The binder covers a patch of a cupin type-2 domain-containing protein that is made mostly of loops and carries several acidic side chains.

Target sequence: MSFLNLEQLPFVGMSYEFAGEKQGAPFSAYIVTAKPGQGPPLHTHPYVEVAFTLEGCATITVGEETHEVNDGGIVVIPANTPHRFVNTGDATLRQIGIHASPRFIQTNLA

The binder is an antibody Fv, numbered sequentially along each chain.

Starting design: VH: QVQLVQSGAEVKKPGASVKVSCKAFGYTFTDNAIHWVRQAPGQGLEWVGWINPENGITRYAQKFQGRVTMTRDTSISTAYMELSRLRSDDTAVYYCARGSEELPNALDSWGQGTMVTVSS VL: DIQMTQSPSSVSASVGDRVTIACQASQYVNRRVNWYQQRPGKAPQLLIYKASNLNSGVPSRFSGSGSGTDFTLTINSLQPEDFATYYCQQKYSSTSTFGGGTKLEIK

Predicted starting complex, target first:
């Protein structure tokens, strides 16, 4: 059993990384704090991801669809589906991306 | 003391373009979005768009897509709005305003406004 | 596009009165509604952000409430300097929209 603070997690790019395998949890998560214009490249995971937008505005691409997502928005990203987001708002985007795997596995698309 | 100082009034003919400037003082210019809002005489406020001064990313109201260009010069802490193919109904006071970093989506400081008159 | 419908378009009131101004969004905007005051010949000024938070320096006679689609601005015990036009604004999406304004006039 662990009590953690967000600052104890690795911060990479625009996200704190909760690696479930390191914490004994069956899932992993990105806690996103993205500045306007930030976002990952198009990529896939071999598992489902669910993104919860807590604060701000993002443009999210899942497969061939692109949508604006705001406070309270929930996006379910199927396994092996190309996706990305970008902060298209004028302020910090806060999002939690839950990955249905204790390990982060990502394939960037060329 | 946050302050936004705008360029002076402009008189233009239909079909011309206008470029309004907004110089920022009293804060780090690249920390906050700059919004542009206009107000026709006797009318309400109309949002035009914003620019992120750090990276130059913009977002415009649909009504202005294709006619407005927002830019900035970070070396002189100045934002610009250019509106092309002017029509008489573009006559308005044009304001710049700072989007608060601590108050996301709130316009916490406003310029004095720039009157743009479009008449034949 | 999120439309903001503001009512009434104008109101006449006396010093000391209590005034309530309504703003309705065409779709869910959470609490992402701001209120601005514009005195004649002046630029607008921020009064309230995120529906209910007073901006620094704003008198406590101003208050805001609401969530979702319905929002109100209330001014208790009107003062002479409060006679102005008031605008609501949504900034829930990556674009923004103002309400049509409410002109508050002295009776």
């Amino acid at each position: 059993m662990s009590f953690l603070n967000l600052e104890q997690l690795p911060f990479v790019g625009m996200s704190y990384e909760f690696a479930g395998e390191k914490q004994g949890a069956p899932f992993s998560a990105y806690i996103v704090t993205a500045k306007p214009g930030q976002g990952p490249p198009l990529h896939t995971h071999p598992y489902v991801e669910v993104a919860f937008t807590l604060e701000g505005c993002a443009t999210i691409t899942v497969g061939e669809e692109t949508h604006e997502v705001n406070d309270g928005g929930i996006v379910v990203i199927p396994a092996n589906t190309p996706h990305r987001f970008v902060n298209t708002g004028d302020a910090t985007l806060r999002q939690i991306g839950i990955h249905a795997s204790p390990r982060f596995i990502q394939t960037n698309l060329a | 003391q946050v302050q936004l100082v705008q360029s002076g009034a402009e008189v233009k003919k239909p079909g011309a373009s206008v470029k309004v400037s907004c110089k920022a003082f009293g804060y780090t210019f690249t920390d906050n979005a700059i919004h542009w809002v206009r107000q026709a005489p006797g009318q309400g406020l109309e949002w035009v768009g914003w620019i992120n001064p750090e990276n130059g990313i913009t977002r415009y109201a649909q009504k202005f897509q294709g006619r407005v260009t927002m830019t900035r010069d970070t070396s002189i802490s100045t934002a610009y709005m250019e509106l092309s193919r002017l029509r008489s109904d573009d006559t308005a006071v044009y304001y710049c305003a700072r989007g608060s970093e601590e108050l996301p989506n709130a316009l916490d400081s406003w310029g004095q406004g720039t009157m743009v008159t479009v008449s034949s | 596009d999120i439309q903001m419908t503001q009512s009434p378009s104008s109101v006449s009131a006396s010093v000391g009165d209590r005034v309530t101004i309504a703003c309705q969004a065409s779709q869910y905007v959470n609490r992402r509604v701001n209120w601005y005051q514009q005195r004649p010949g002046k630029a607008p000024q921020l009064l309230i952000y995120k529906a209910s938070n007073l901006n620094s320096g704003v008198p406590s006679r101003f208050s805001g409430s609401g969530s979702g689609t319905d929002f109100t601005l209330t001014i208790n015990s009107l003062q002479p300097e409060d006679f102005a036009t008031y605008y609501c604004q949504q900034k829930y999406s990556s674009t923004s929209t103002f309400g049509g304004g409410t002109k508050l006039e002295i009776k």

At the start, target D90 meets heavy-chain A33, H35 and W50 and light-chain K91. Target D71 meets light-chain N30, R32 and Y92, while target E68 meets heavy-chain R59 and light-chain S94. All structures and effects on binding here are computed predictions, not measurements. Each trial is compared with the parent sequence, the best design up to that point.

## Trial 1

Problem: Heavy-chain P104 in CDR-H3 has no steady contact, while light-chain S94 in CDR-L3 hydrogen-bonds to target E68. What does heavy-chain P104→L + light-chain S94→N do?

Solution: The variant comes out behind in the prediction. It cannot be placed reliably on the target, so contacts offer no explanation.

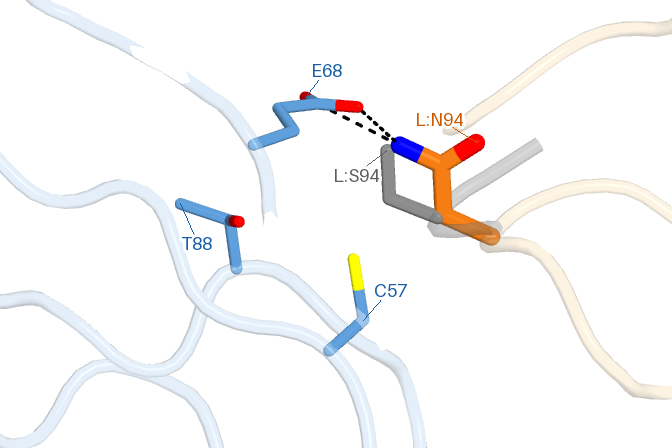
Light-chain S94→N near target C57, E68 and T88, with the old side chain gray, the new one orange and target residues blue. Each close-up shows one of several predicted models, with close polar atoms joined by dashes; the discussion ignores those that don't recur across predictions.

## Trial 2

Problem: Light-chain K91 forms a salt bridge with target D90, and light-chain Y92 lies against target N70 and D71, hydrogen-bonding to the latter's backbone. How does light-chain K91→Y + Y92→M fare?

Solution: It is predicted to bind more weakly. Its pose is uncertain, but losing the positive charge beside target D90 may contribute.

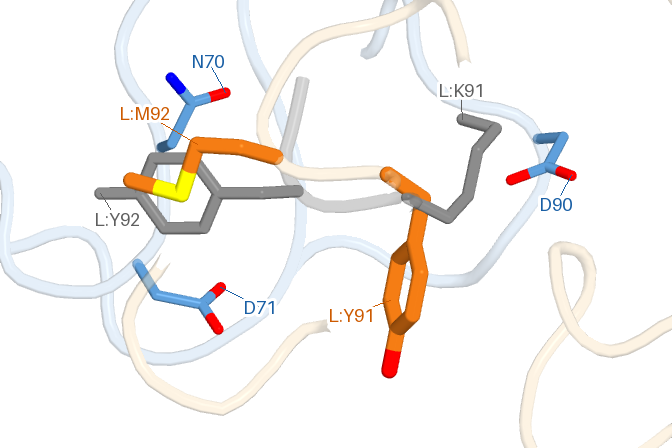
Light-chain K91→Y + Y92→M, overlaid on the earlier design's pose, with target N70, D71 and D90.

## Trial 3

Problem: What if light-chain K91→R alone replaces the lysine that pairs with target D90?

Solution: Predicted binding is about the same, and the parent sequence stays. Arginine keeps the salt bridge, suggesting that either positive side chain serves.

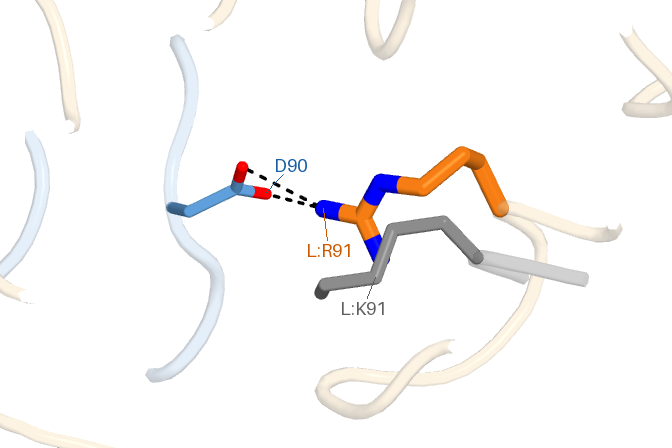
Light-chain K91→R beside target D90.

## Trial 4

Problem: Heavy-chain N52 in CDR-H2 grazes target P36, and light-chain S93 brushes target C57, E68 and N70. What follows from heavy-chain N52→V + light-chain S93→T?

Solution: The variant is predicted to bind far more tightly and becomes the parent sequence. Valine packs against target P36 and D90, threonine keeps the same faint contacts, and heavy-chain R59 gains a hydrogen bond to the target T88 backbone. A nonpolar side chain plausibly suits the proline ring, though neither change is tested alone.

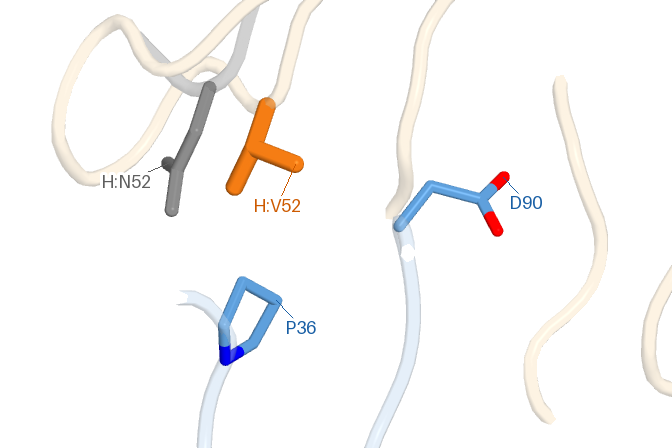
Heavy-chain N52→V with target P36 and D90.

## Trial 5

Problem: Heavy-chain W50 in CDR-H2 rests on target G89 and D90, and light-chain S94 hydrogen-bonds to target E68. What does heavy-chain W50→R + light-chain S94→K do?

Solution: The pair is predicted to destabilize the complex greatly, and no reliable pose emerges. Added positive charge apparently cannot replace the existing fit, even on an acidic surface.

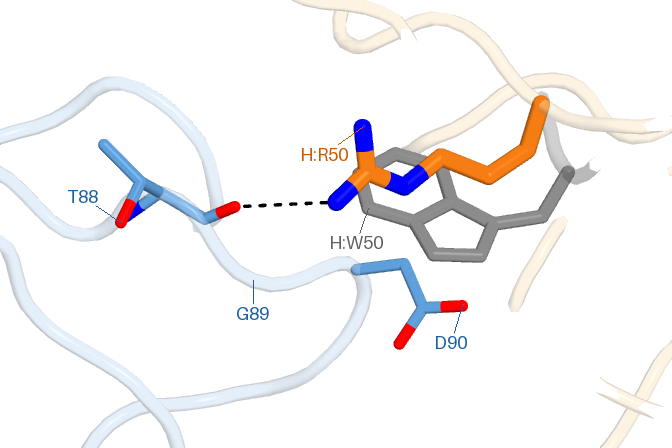
Heavy-chain W50→R with target T88, G89 and D90.

## Trial 6

Problem: Heavy-chain W50→Y + N105→Y replaces the tryptophan on target G89 and D90 and a CDR-H3 asparagine that skims D90. How does it compare?

Solution: Weaker binding is predicted. Heavy-chain Y50 still packs there and hydrogen-bonds to the target backbone from T88 to D90, while heavy-chain Y105 reaches target G56. However, heavy-chain V52 loses target D90, so the new bonds may not repay a poorer fit.

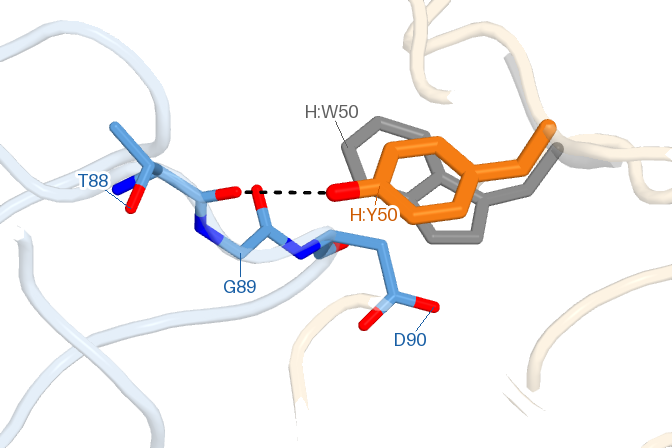
Heavy-chain W50→Y with target T88, G89 and D90.

## Trial 7

Problem: Heavy-chain G99 in CDR-H3 makes no lasting target contact. What happens with heavy-chain G99→L?

Solution: This single change is predicted to stabilize the complex and is carried forward. Leucine packs against target D90, probably filling space that glycine leaves empty.

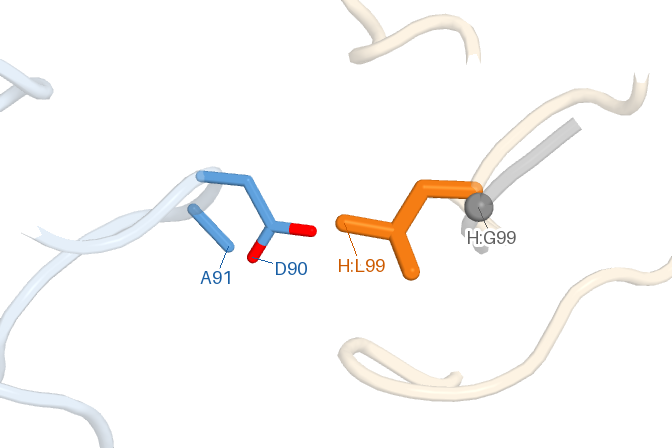
Heavy-chain G99→L with target D90 and A91.

## Trial 8

Problem: In CDR-H2, heavy-chain I57 lightly touches target P36 and G37, and heavy-chain R59 now only grazes target T88. How does heavy-chain I57→H + R59→Y fare?

Solution: It falls behind in the prediction. Histidine packs against target P36 and G37, tyrosine grazes target T88, and light-chain S94 gains hydrogen bonds to target E68 and T88. These contacts do not explain the setback.

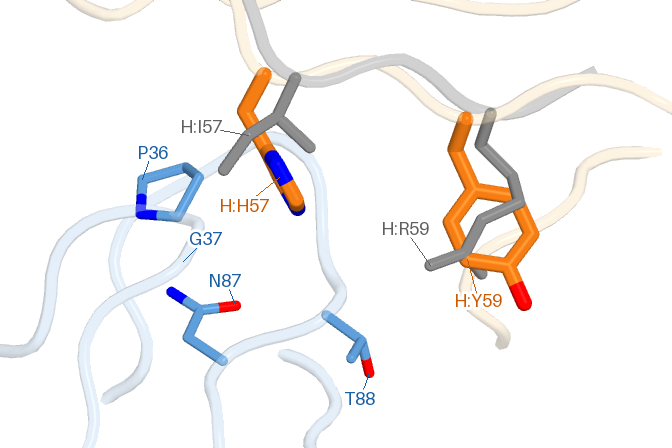
Heavy-chain I57→H + R59→Y with target P36, G37, N87 and T88.

## Trial 9

Problem: Heavy-chain P104 has no steady partner, while light-chain Y92 lies against target N70 and D71. What does heavy-chain P104→K + light-chain Y92→F do?

Solution: Tighter binding is predicted, and both changes enter the parent sequence. Phenylalanine keeps the packing, so the hydroxyl seems dispensable, and lysine just reaches target E55. Heavy-chain E101 now packs against target A91 and hydrogen-bonds to target T92, perhaps because CDR-H3 settles differently.

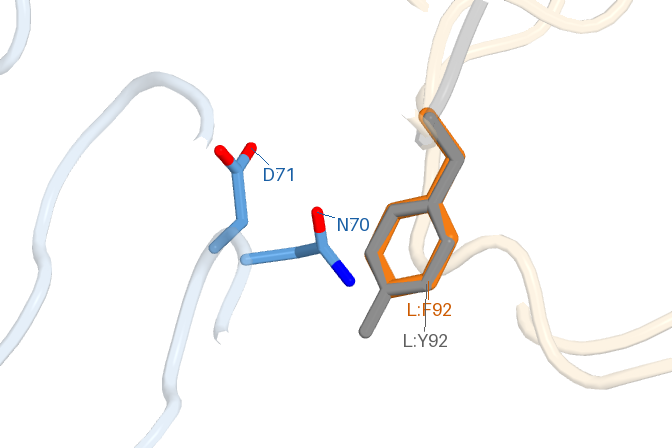
Light-chain Y92→F with target N70 and D71.

## Trial 10

Problem: Heavy-chain W50 covers target G89 and D90, and heavy-chain E101 holds target A91 and T92. What follows from heavy-chain W50→R + E101→L?

Solution: The variant comes out far behind in the prediction. Arginine forms a salt bridge with target D90 and hydrogen-bonds to the adjacent backbone, but leucine makes no steady contact. Losing the aromatic ring and the glutamate's hydrogen bonds may outweigh those gains.

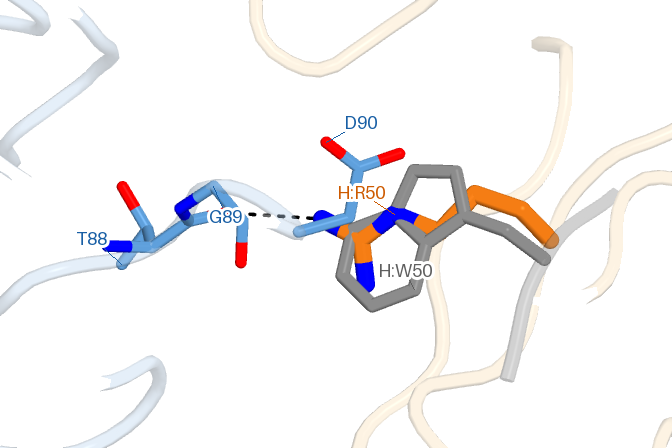
Heavy-chain W50→R with target T88, G89 and D90.

## Trial 11

Problem: Heavy-chain N105 brushes target A91, and light-chain R32 in CDR-L1 forms a salt bridge with target D71. How does heavy-chain N105→D + light-chain R32→Y compare?

Solution: It is predicted to bind much more weakly. Tyrosine packs against and hydrogen-bonds to target D71, aspartate finds no partner, and heavy-chain E101 loses packing against target T92. Both changes make the binder more negative, which probably suits this acidic patch poorly.

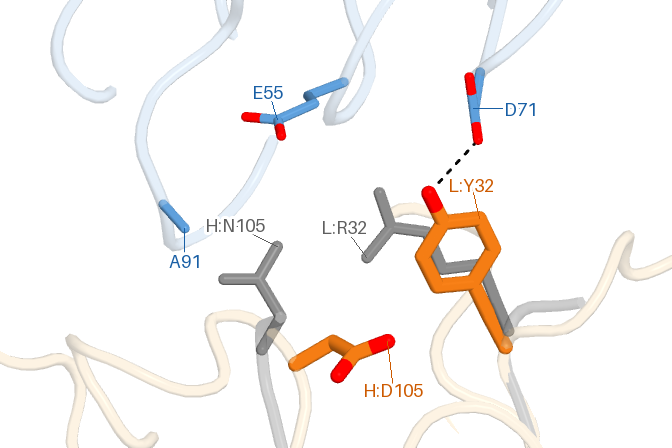
Heavy-chain N105→D + light-chain R32→Y with target E55, D71 and A91.

## Trial 12

Problem: Heavy-chain A33 in CDR-H1 sits against target D90, while light-chain N55 in CDR-L2 has no steady contact. What does heavy-chain A33→S + light-chain N55→Q do?

Solution: The prediction is roughly level, so neither change is kept. Serine adds a hydrogen bond to target D90, possibly offset by heavy-chain L99 losing its packing there. Glutamine remains unengaged.

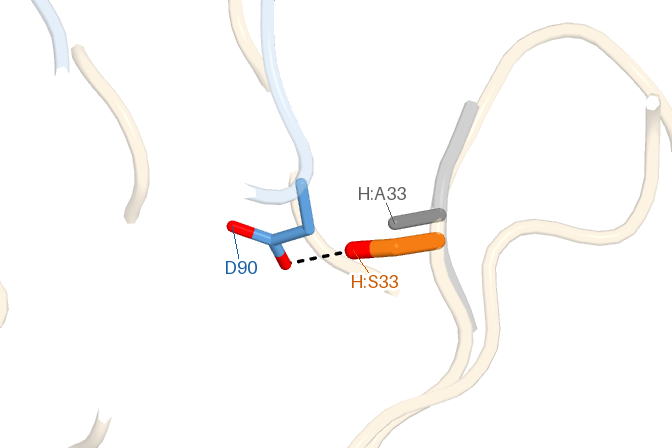
Heavy-chain A33→S beside target D90.

## Trial 13

Problem: Salt bridges link heavy-chain E54 in CDR-H2 to target K35, and light-chain K91 to target D90. What happens with heavy-chain E54→D + light-chain K91→Q?

Solution: The changes are predicted to destabilize the complex. Both bridges disappear, probably because aspartate is too short and glutamine is uncharged.

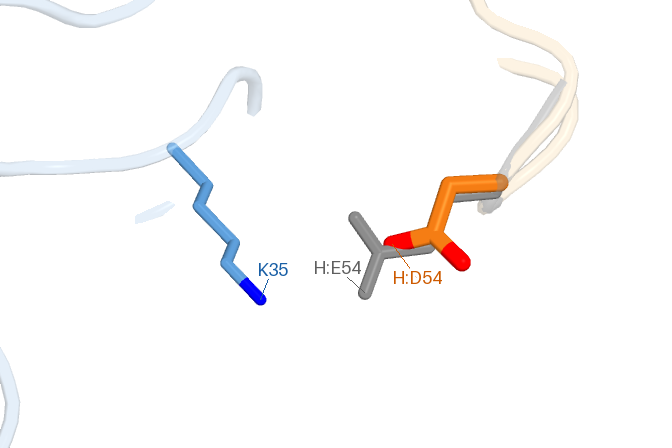
Heavy-chain E54→D with target K35.

## Trial 14

Problem: Heavy-chain R59 hydrogen-bonds to the target T88 backbone, and light-chain F92 rests on target N70 and D71. How does heavy-chain R59→Q + light-chain F92→N fare?

Solution: The parent sequence stays ahead in the prediction. Glutamine loses contact, and asparagine trades the ring's packing for a hydrogen bond from its own backbone to target N70. Either loss could matter.

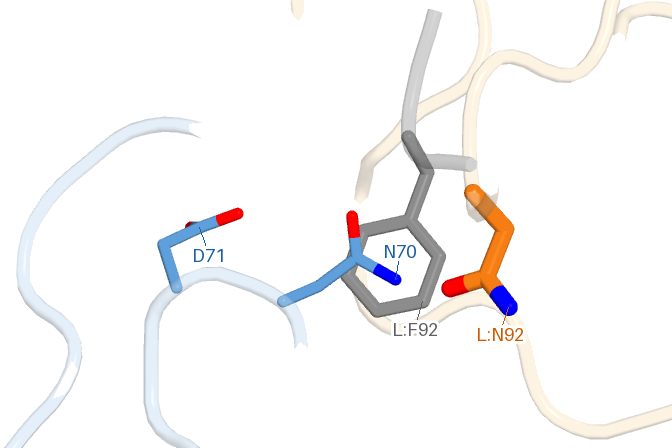
Light-chain F92→N with target N70 and D71.

## Trial 15

Problem: Heavy-chain W50→H + E101→S shrinks the ring on target G89 and D90 and the side chain holding target A91 and T92. What is the effect?

Solution: Far weaker binding is predicted. Histidine packs only against target D90 and serine loses contact, suggesting that both are too small. A new salt bridge from heavy-chain E102 to target R94 does not appear to compensate.

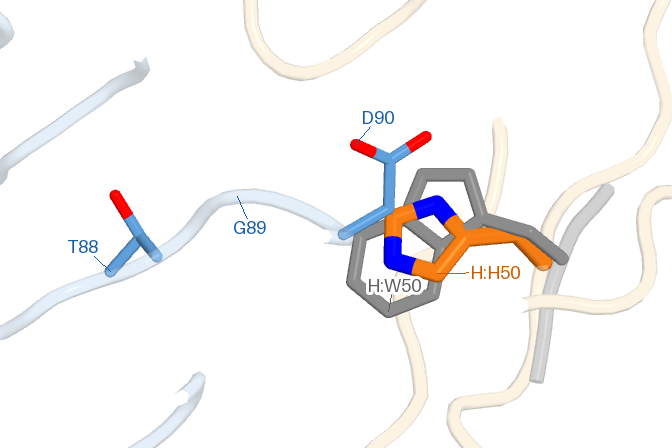
Heavy-chain W50→H with target T88, G89 and D90.

## Trial 16

Problem: Heavy-chain E101 hydrogen-bonds to the side chain and backbone of target T92, and heavy-chain N105 skims target A91. What does heavy-chain E101→T + N105→P do?

Solution: The variant comes out behind in the prediction. Neither new residue holds a contact, although heavy-chain E102 again pairs with target R94. Threonine probably lacks glutamate's reach, and proline may also reshape the loop.

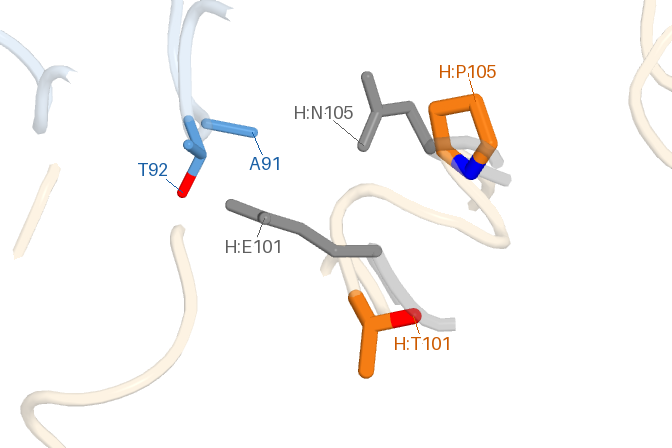
Heavy-chain E101→T + N105→P with target A91 and T92.

## What the predictions favor

The best design is that of trial 9, carrying heavy-chain N52→V + G99→L + P104→K and light-chain Y92→F + S93→T. It is predicted to bind far more tightly than the start.

Final design: VH: QVQLVQSGAEVKKPGASVKVSCKAFGYTFTDNAIHWVRQAPGQGLEWVGWIVPENGITRYAQKFQGRVTMTRDTSISTAYMELSRLRSDDTAVYYCARLSEELKNALDSWGQGTMVTVSS VL: DIQMTQSPSSVSASVGDRVTIACQASQYVNRRVNWYQQRPGKAPQLLIYKASNLNSGVPSRFSGSGSGTDFTLTINSLQPEDFATYYCQQKFTSTSTFGGGTKLEIK

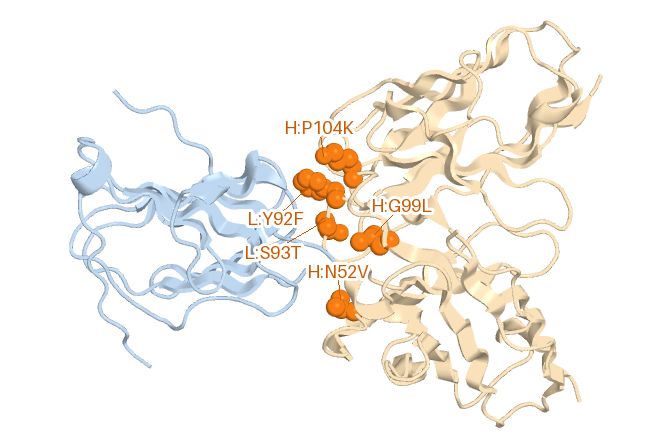
The final complex, with the target pale blue, the binder pale orange and side chains that differ from the start as orange spheres.

The predictions favor enclosing target D90, with tryptophan at heavy-chain 50, nonpolar side chains at heavy-chain 52 and 99, a hydrogen bond from heavy-chain H35, and lysine or arginine at light-chain 91. Around target D71, they favor arginine at light-chain 32 and an aromatic ring at light-chain 92. Glutamates at heavy-chain 54 and 101 reach target K35 and T92 respectively, while serine at light-chain 94 suits target E68.

Most of these preferences are inferred from paired changes. With that caution, the predictions argue against replacing heavy-chain W50 or R59, shortening those glutamates, or removing the positive charges facing target D71 and D90, even when new hydrogen bonds appear in exchange.